# Fitting a minibinder to a Streptomyces anti-anti-sigma factor

The site on this Streptomyces anti-anti-sigma factor poses a problem of mixed chemistry. Acidic loops surround a phenylalanine, and beside them lies a greasy helical surface bearing an arginine. A binder must cover the nonpolar patches without leaving the neighboring charges short of partners or water.

The target sequence is: MTHIPSPCRVRDVPGRGTLFVLPPEIDLSNAPALCAGVLAHAAARPARLRLLVLDLTQTEFMDSQGARLVLDVLHRLPPHIRLRVAAAPYGIPRRVLEVTGVRRDVPVYDDPEQALRA

The starting binder, 94 residues long, is: SVVYDDGGLRIKLAFFKTDDGDLEIFAKFRSKEADESVSLPVKIPFSDDLEISVSVDGNTVTITINGEEFTAKLKHPIKKLKIKLKVSVNVEPQ

The predicted pose of the binder on its target:
């Protein structure tokens, strides 16, 4: 078996945006590849895509590289694309985003449907 | 982050210095045999050096960090285990 990066799952939601479901764990082993994948997907749809949601509700662990991932996406997205994050109220990703201050720069919602609808 | 993995139990630790001068630590304990995990957020006074021990007895995981003890419970028992880690947290607070 070969080592394969853990890709996020992508769901385009017509009329609303694109949802990226991030993996159960985010750290240095996968955060750069996840960031690159998200940005490449956004670049492939720049004219029609207006909203991108990073869904951390399936993520059970992340360290500072997960917070870096969110900020890197925020700062490198084309300006016409808004970024939102979904993170479960009791999950580690929610607390990481709070303690690192990322929540002040990016809207965070309790679940991905809320993030898409807002 | 710090990772320990012996094929049966995996432990991941992430460390964050908070603005109020504490250290927040997020631990995830995964039992590979039972395919289950439990997460444990803890907060201690900041320290540059951490002495961390983890012990497992039955379904109870105990993590001790600089003398402070925290527990988490899995649903299923796992193999008895005791490990010690020394972690240096390099932070330039000022």
């Amino acid at each position: 078996m070969t080592h394969i990066p853990s890709p996020c799952r992508v769901r385009d939601v017509p009329g609303r945006g694109t949802l990226f479901v991030l993996p159960p764990e985010i750290d240095l082993s996968n955060a750069p590849a996840l960031c690159a994948g998200v940005l490449a997907h956004a670049a492939a749809r720049p004219a029609r895509l207006r909203l991108l949601v990073l869904d951390l509700t399936q993520t059970e662990f992340m360290d500072s590289q997960g917070a870096r991932l969110v900020l890197d996406v925020l700062h490198r997205l084309p300006p016409h694309i808004r970024l939102r994050v979904a993170a479960a109220p009791y999950g580690i990703p929610r607390r990481v985003l709070e303690v690192t201050g990322v929540r002040r720069d990016v809207p965070v919602y309790d679940d991905p449907e809320q993030a898409l609808r807002a | 982050s710090v990772v320990y993995d012996d094929g049966g139990l995996r432990i991941k630790l992430a460390f964050f210095k908070t603005d109020d001068g504490d250290l927040e630590i997020f631990a995830k304990f995964r039992s590979k045999e039972a395919d289950e995990s439990v997460s444990l957020p803890v907060k201690i006074p900041f320290s540059d050096d951490l002495e961390i021990s983890v012990s497992v007895d039955g379904n109870t995981v105990t993590i001790t960090i600089n003398g402070e003890e925290f527990t988490a419970k899995l649903k299923h028992p796992i193999k008895k285990l005791k490990i010690k880690l020394k972690v240096s947290v390099n932070v330039e607070p000022q």

The binder's strands lie across both regions: the target's loop residues Glu25, Asp27, Glu60, Phe61 and Asp63, and its helical residues Ser64, Ile92, Arg95, Val96, Val99 and Thr100. Every structure and binding effect here is inferred by computation, not observed in an experiment. Each variant is made from the incumbent, the best design so far, and compared with it. Edited residues always belong to the binder.

## Lys28→Leu

Lys28, on strand 3, packs against target Glu25, Glu60 and Phe61 and forms salt bridges with the glutamates. With leucine there, predicted affinity rises, and the variant becomes the incumbent. Leu28 gives up the salt bridges but still rests on Glu25 and Phe61. Nonpolar cover for the ring is probably worth more here than charge pairing.

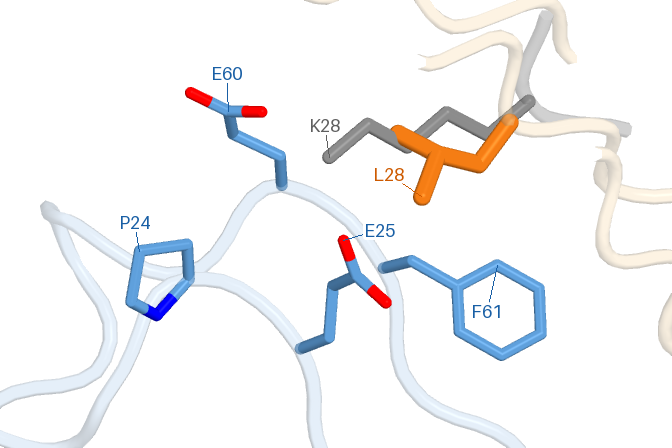
Lys28→Leu near target Glu25, Glu60 and Phe61, with the old side chain gray, the new one orange and target residues blue. Throughout, dashed lines are the polar contacts of just the one model drawn; some don't hold up in repeat predictions, and the text doesn't count them.

## Glu24→Phe + Phe26→Tyr

On strand 3, Glu24 pairs with target Arg95, while Phe26 lies against target Ile92, Arg95 and Val96. The prediction for this pair is far worse, so the incumbent stays. Phe24 packs on Arg95 and Val99, and Tyr26 keeps the old ring's partners, but contacts with target Glu25 and Glu60 are lost elsewhere. The missing salt bridge or the added hydroxyl could be responsible.

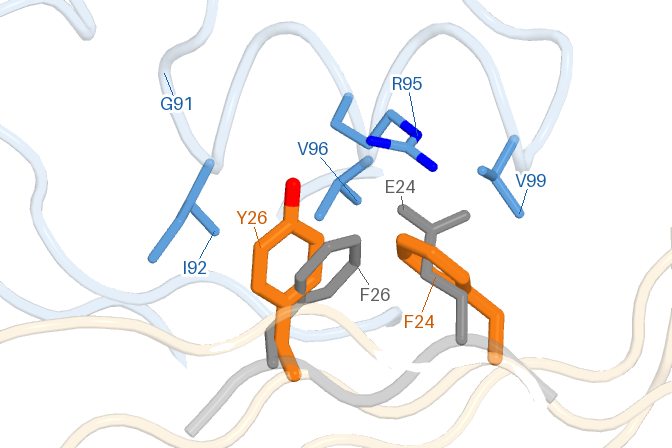
Glu24→Phe + Phe26→Tyr beside target Ile92, Arg95, Val96 and Val99.

## Pro93→Asn

Pro93, in the binder's C-terminal loop, has no steady target contact. In this variant the modelled hold is about the same, and the edit is not kept. Asn93 only grazes target Ser64, probably too lightly to matter.

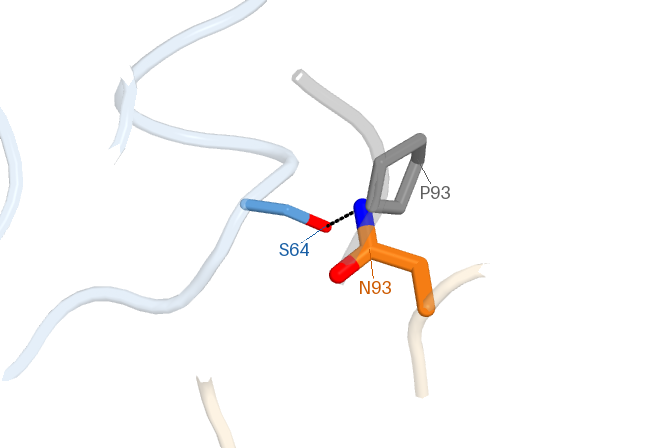
Pro93→Asn near target Ser64, with the old binder laid onto the new pose.

## Phe16→Arg + Leu28→Asp

Phe16, on strand 2, touches target Asp63, Ser64, Val96, Val99 and Thr100, and Leu28 covers target Glu25 and Phe61. Predicted affinity falls steeply, and both edits are dropped. No reliable bound arrangement emerges, so new contacts cannot be assigned. Each edit puts charge on a nonpolar patch, and Asp28 would also face acids, so either could do the damage.

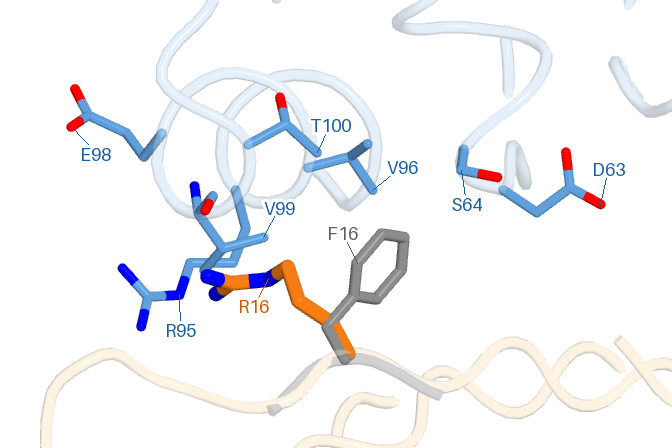
Phe16→Arg near target Val96, Val99 and Thr100, with the variant laid onto the earlier design's pose.

## Ser37→Asn

Ser37, on strand 4, hydrogen-bonds to target Glu60. In a word, the predicted result is worse, and serine stays. Asn37 makes a hydrogen bond to the same partner, so the contacts do not explain the loss.

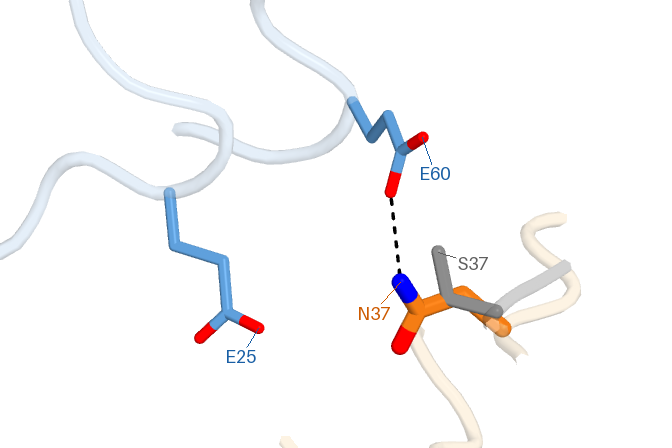
Ser37→Asn near target Glu25 and Glu60.

## Ser1→Leu

The N-terminal Ser1 sits against target Asp63 and hydrogen-bonds to it. The variant's computed grip is weaker, and it is set aside. Leu1 lies on target Asp27 and Phe61 instead, and binder Lys12 stops packing on target Glu25. The new packing apparently cannot replace a close polar fit at Asp63.

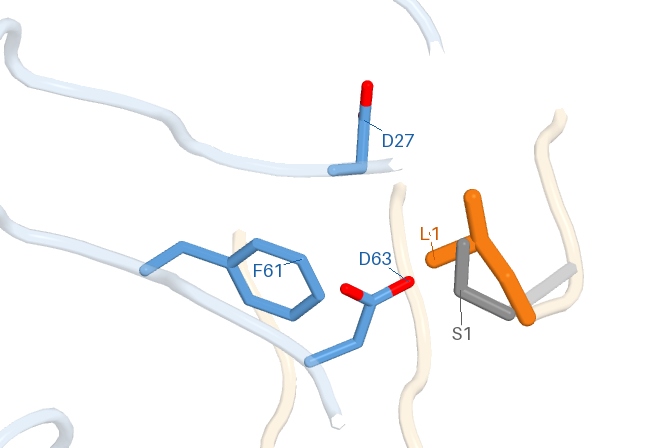
Ser1→Leu among target Asp27, Phe61 and Asp63.

## Thr18→Leu + Ala34→Thr

Thr18, on strand 2, only brushes target Arg95, and the loop residue Ala34 has no steady contact. Together the edits raise predicted affinity, and both are carried forward. Leu18 reaches target Val99, while Thr34 stays clear of the interface. Binder Glu92 also gains packing on target Asp63 and a hydrogen bond to the backbone of target Ser64. Leucine on valine is a plausible benefit, but neither edit is tested alone.

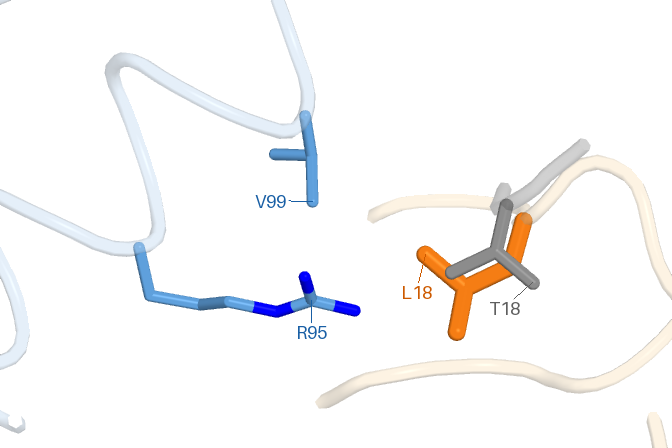
Thr18→Leu beside target Arg95 and Val99.

## Pro41→Ile

Pro41, on strand 4, scarcely reaches target Ile92. The prediction comes out better, making this variant the incumbent. Ile41 packs on target Ile92 and Arg95. Binder Leu28 gains contact with target Glu60, though binder Ser39 loses its hydrogen bond to that residue's backbone. Isoleucine probably extends the nonpolar cover, and it also suits a strand better than proline does.

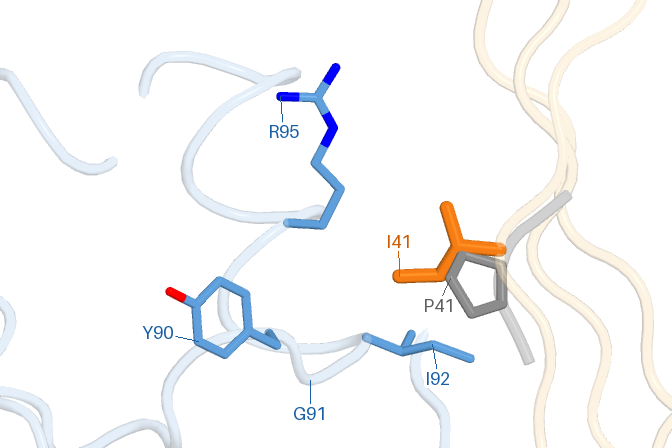
Pro41→Ile beside target Tyr90, Ile92 and Arg95.

## Leu28→Val

Leu28 now spans target Glu25, Glu60 and Phe61. With valine, the modelled hold is weaker, so leucine remains. Val28 touches only Phe61, and target Glu25 also loses packing from binder Lys12 and a salt bridge from binder Arg30. This position seems to need reach as well as nonpolar character.

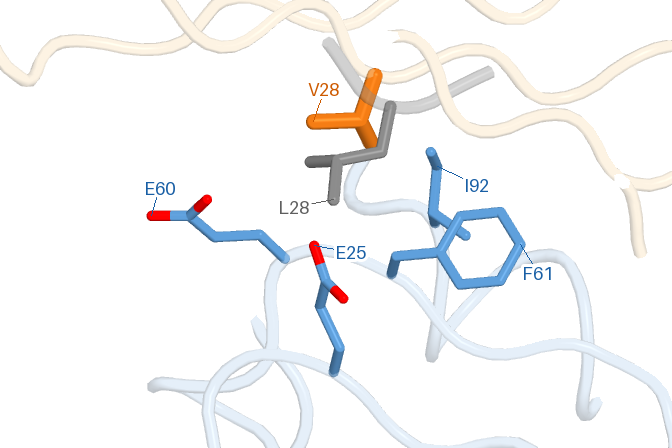
Leu28→Val near target Glu25, Glu60 and Phe61.

## Ser1→Gln + Gln94→Asn

Ser1 nestles against target Asp63, while the C-terminal Gln94 skims target Val99 and Thr100. Predicted affinity falls, and neither edit is kept. Gln1 retains the hydrogen bond to Asp63 but packs on target Asp27, and Asn94 remains marginal. Binder Glu92 and Pro93 lose contacts with target Ser64. Taken with the leucine result, this suggests that position 1 prefers a small side chain, although Asn94 may contribute.

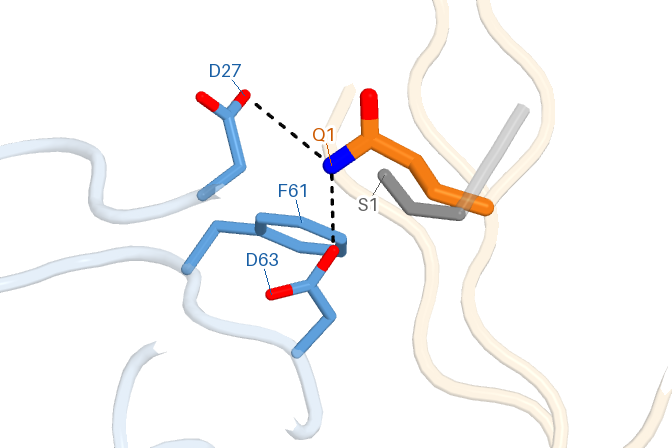
Ser1→Gln among target Asp27, Phe61 and Asp63.

## Ala14→Lys + Pro93→Thr

Ala14, on strand 2, packs on target Phe61 and Asp63, and Pro93 now rests on target Ser64. The computed verdict is much worse, leaving the incumbent in place. Lys14 keeps alanine's partners, but Thr93 has no steady contact. Binder Ser1 leaves Asp63, and binder Phe16 leaves target Thr100. Lysine may crowd a tight spot, though the loop edit could share the blame.

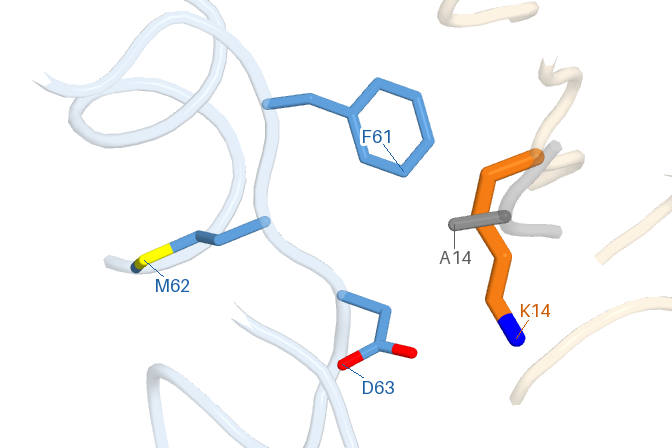
Ala14→Lys against target Phe61, Met62 and Asp63.

## Lys12→Asn + Ala14→Ile

Lys12, on strand 2, packs on target Glu25 and Phe61 and forms salt bridges with target Glu25 and Asp27. Ala14 sits next to it, on target Phe61 and Asp63. This variant's predicted hold is far weaker, and it is discarded. Asn12 keeps only Phe61, while Ile14 has alanine's partners. Binder Ser1 again leaves Asp63, and binder Leu28 leaves Glu25. Lost charge pairing and added bulk are both reasonable suspects.

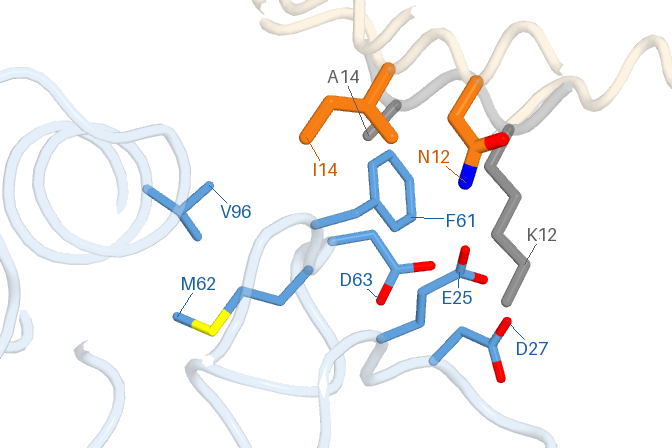
Lys12→Asn + Ala14→Ile near target Glu25, Asp27, Phe61 and Asp63.

## Leu28→His

Leu28 lies across target Glu25, Glu60 and Phe61. With histidine, predicted affinity holds steady, and the incumbent is retained. His28 keeps those partners and hydrogen-bonds to Glu25, while binder Ser39 regains its bond to the Glu60 backbone. A largely uncharged side chain of sufficient reach seems to serve here, whether aliphatic or aromatic.

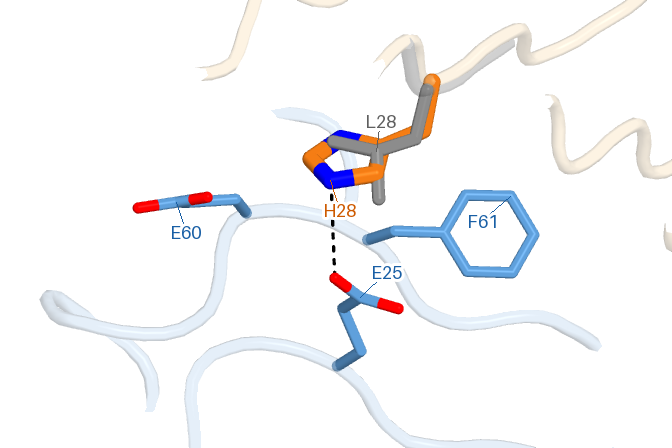
Leu28→His near target Glu25, Glu60 and Phe61.

## Arg10→Gln + Ala14→Val

Arg10, on strand 2, forms a salt bridge with target Glu25, and Ala14 meets target Phe61 and Asp63. The prediction is far worse, and both original residues stay. Gln10 hardly reaches Glu25, and Val14 finds no new partner. Contacts with target Glu60 and Ser64 disappear elsewhere. Every enlargement of Ala14 accompanies a large predicted loss, which suggests limited room, but each comes with a second edit, here one that removes a salt bridge.

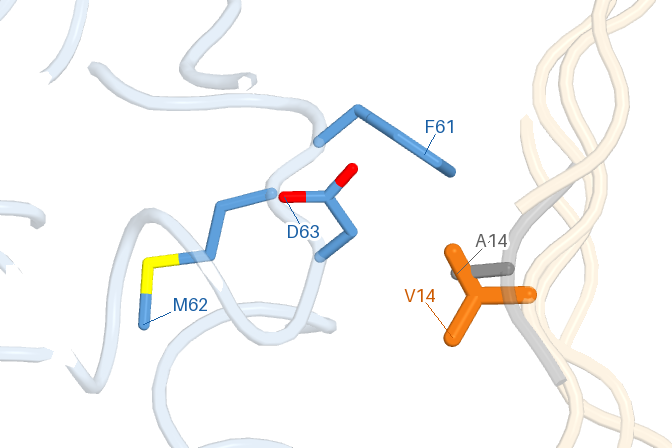
Ala14→Val against target Phe61, Met62 and Asp63.

## Leu18→Pro

In the incumbent, Leu18 now only brushes target Arg95 and Val99. The variant's modelled hold is essentially unchanged, and leucine is kept. Pro18 is just as peripheral. Binder Lys43 comes near the like-charged Arg95, and binder Lys12 and Glu24 lose some packing, without evident cost. Position 18 probably carries little of the interface at this stage.

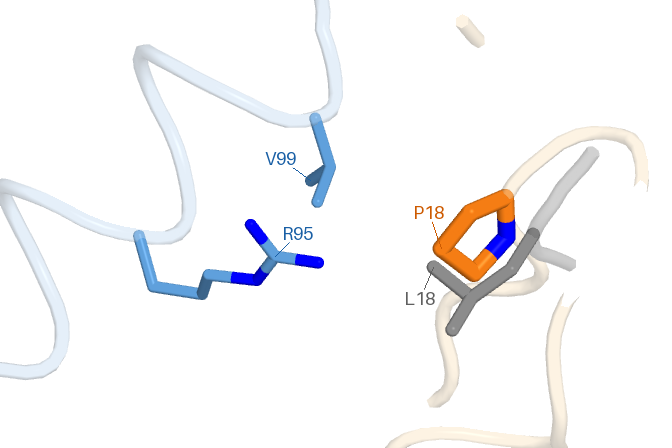
Leu18→Pro beside target Arg95 and Val99.

## Gln94→Lys

Gln94 makes glancing contact with target Val99 and Thr100. Predicted affinity stays about level, and the edit is not adopted. Lys94 just grazes Val99, so its charge presumably remains in water.

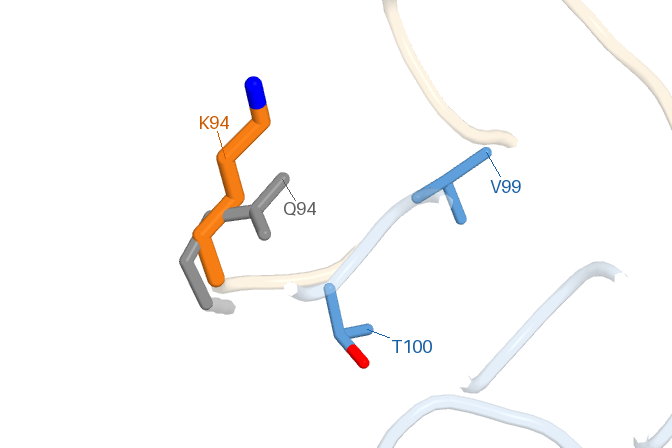
Gln94→Lys near target Val99 and Thr100.

## Phe26→His + Ser39→Thr

Phe26 covers target Ile92, Arg95 and Val96, and Ser39, on strand 4, packs on Ile92. The predicted result is better, and this variant takes over as incumbent. His26 keeps Ile92 and Arg95 but not Val96, and Thr39 stays on Ile92. Binder Lys12, Phe16 and Leu28 each shed some packing, so the contacts do not explain the gain. Threonine's preference for strands or histidine's smaller ring may help, but their effects cannot be separated.

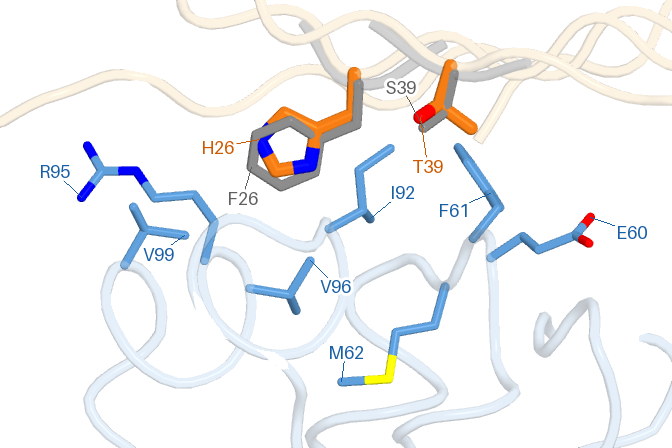
Phe26→His + Ser39→Thr near target Ile92, Arg95 and Val96.

## The resulting design

That variant is the best overall, carrying Thr18→Leu + Phe26→His + Lys28→Leu + Ala34→Thr + Ser39→Thr + Pro41→Ile. It is predicted to bind far better than the start, with a confidently modelled interface.

Its sequence is: SVVYDDGGLRIKLAFFKLDDGDLEIHALFRSKETDESVTLIVKIPFSDDLEISVSVDGNTVTITINGEEFTAKLKHPIKKLKIKLKVSVNVEPQ

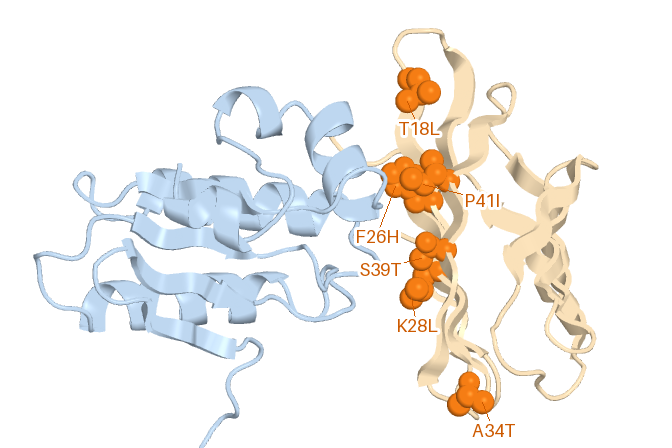
The final complex, with the target pale blue, the binder pale orange and side chains that differ from the start as orange spheres.

## What this target wants

At the acidic loops, the predictions favor uncharged cover for target Phe61, ringed by polar partners for the acids. Binder position 28 does best with leucine or histidine. Binder Arg10, Lys12 and Arg30 pair with target Glu25, with Lys12 also reaching Asp27 and Arg30 reaching Glu60. Serines at binder positions 1 and 37 supply hydrogen bonds to target Asp63 and Glu60, and binder Glu92 bonds to target Ser64.

On the helical side, the predictions favor binder Phe16 over target Val96 and Val99, and binder His26, Thr39 and Ile41 around target Ile92, with binder Glu24 pairing with target Arg95. Of these, only Ile41 is tested alone. Binder positions 18, 93 and 94 tolerate the single edits tried.

The predictions disfavor valine or lysine at position 28 and larger replacements for the serines at 1 and 37. On the less certain evidence of paired edits, they also advise against enlarging Ala14, removing the charges at 10, 12 or 24, and placing charge on the nonpolar patches.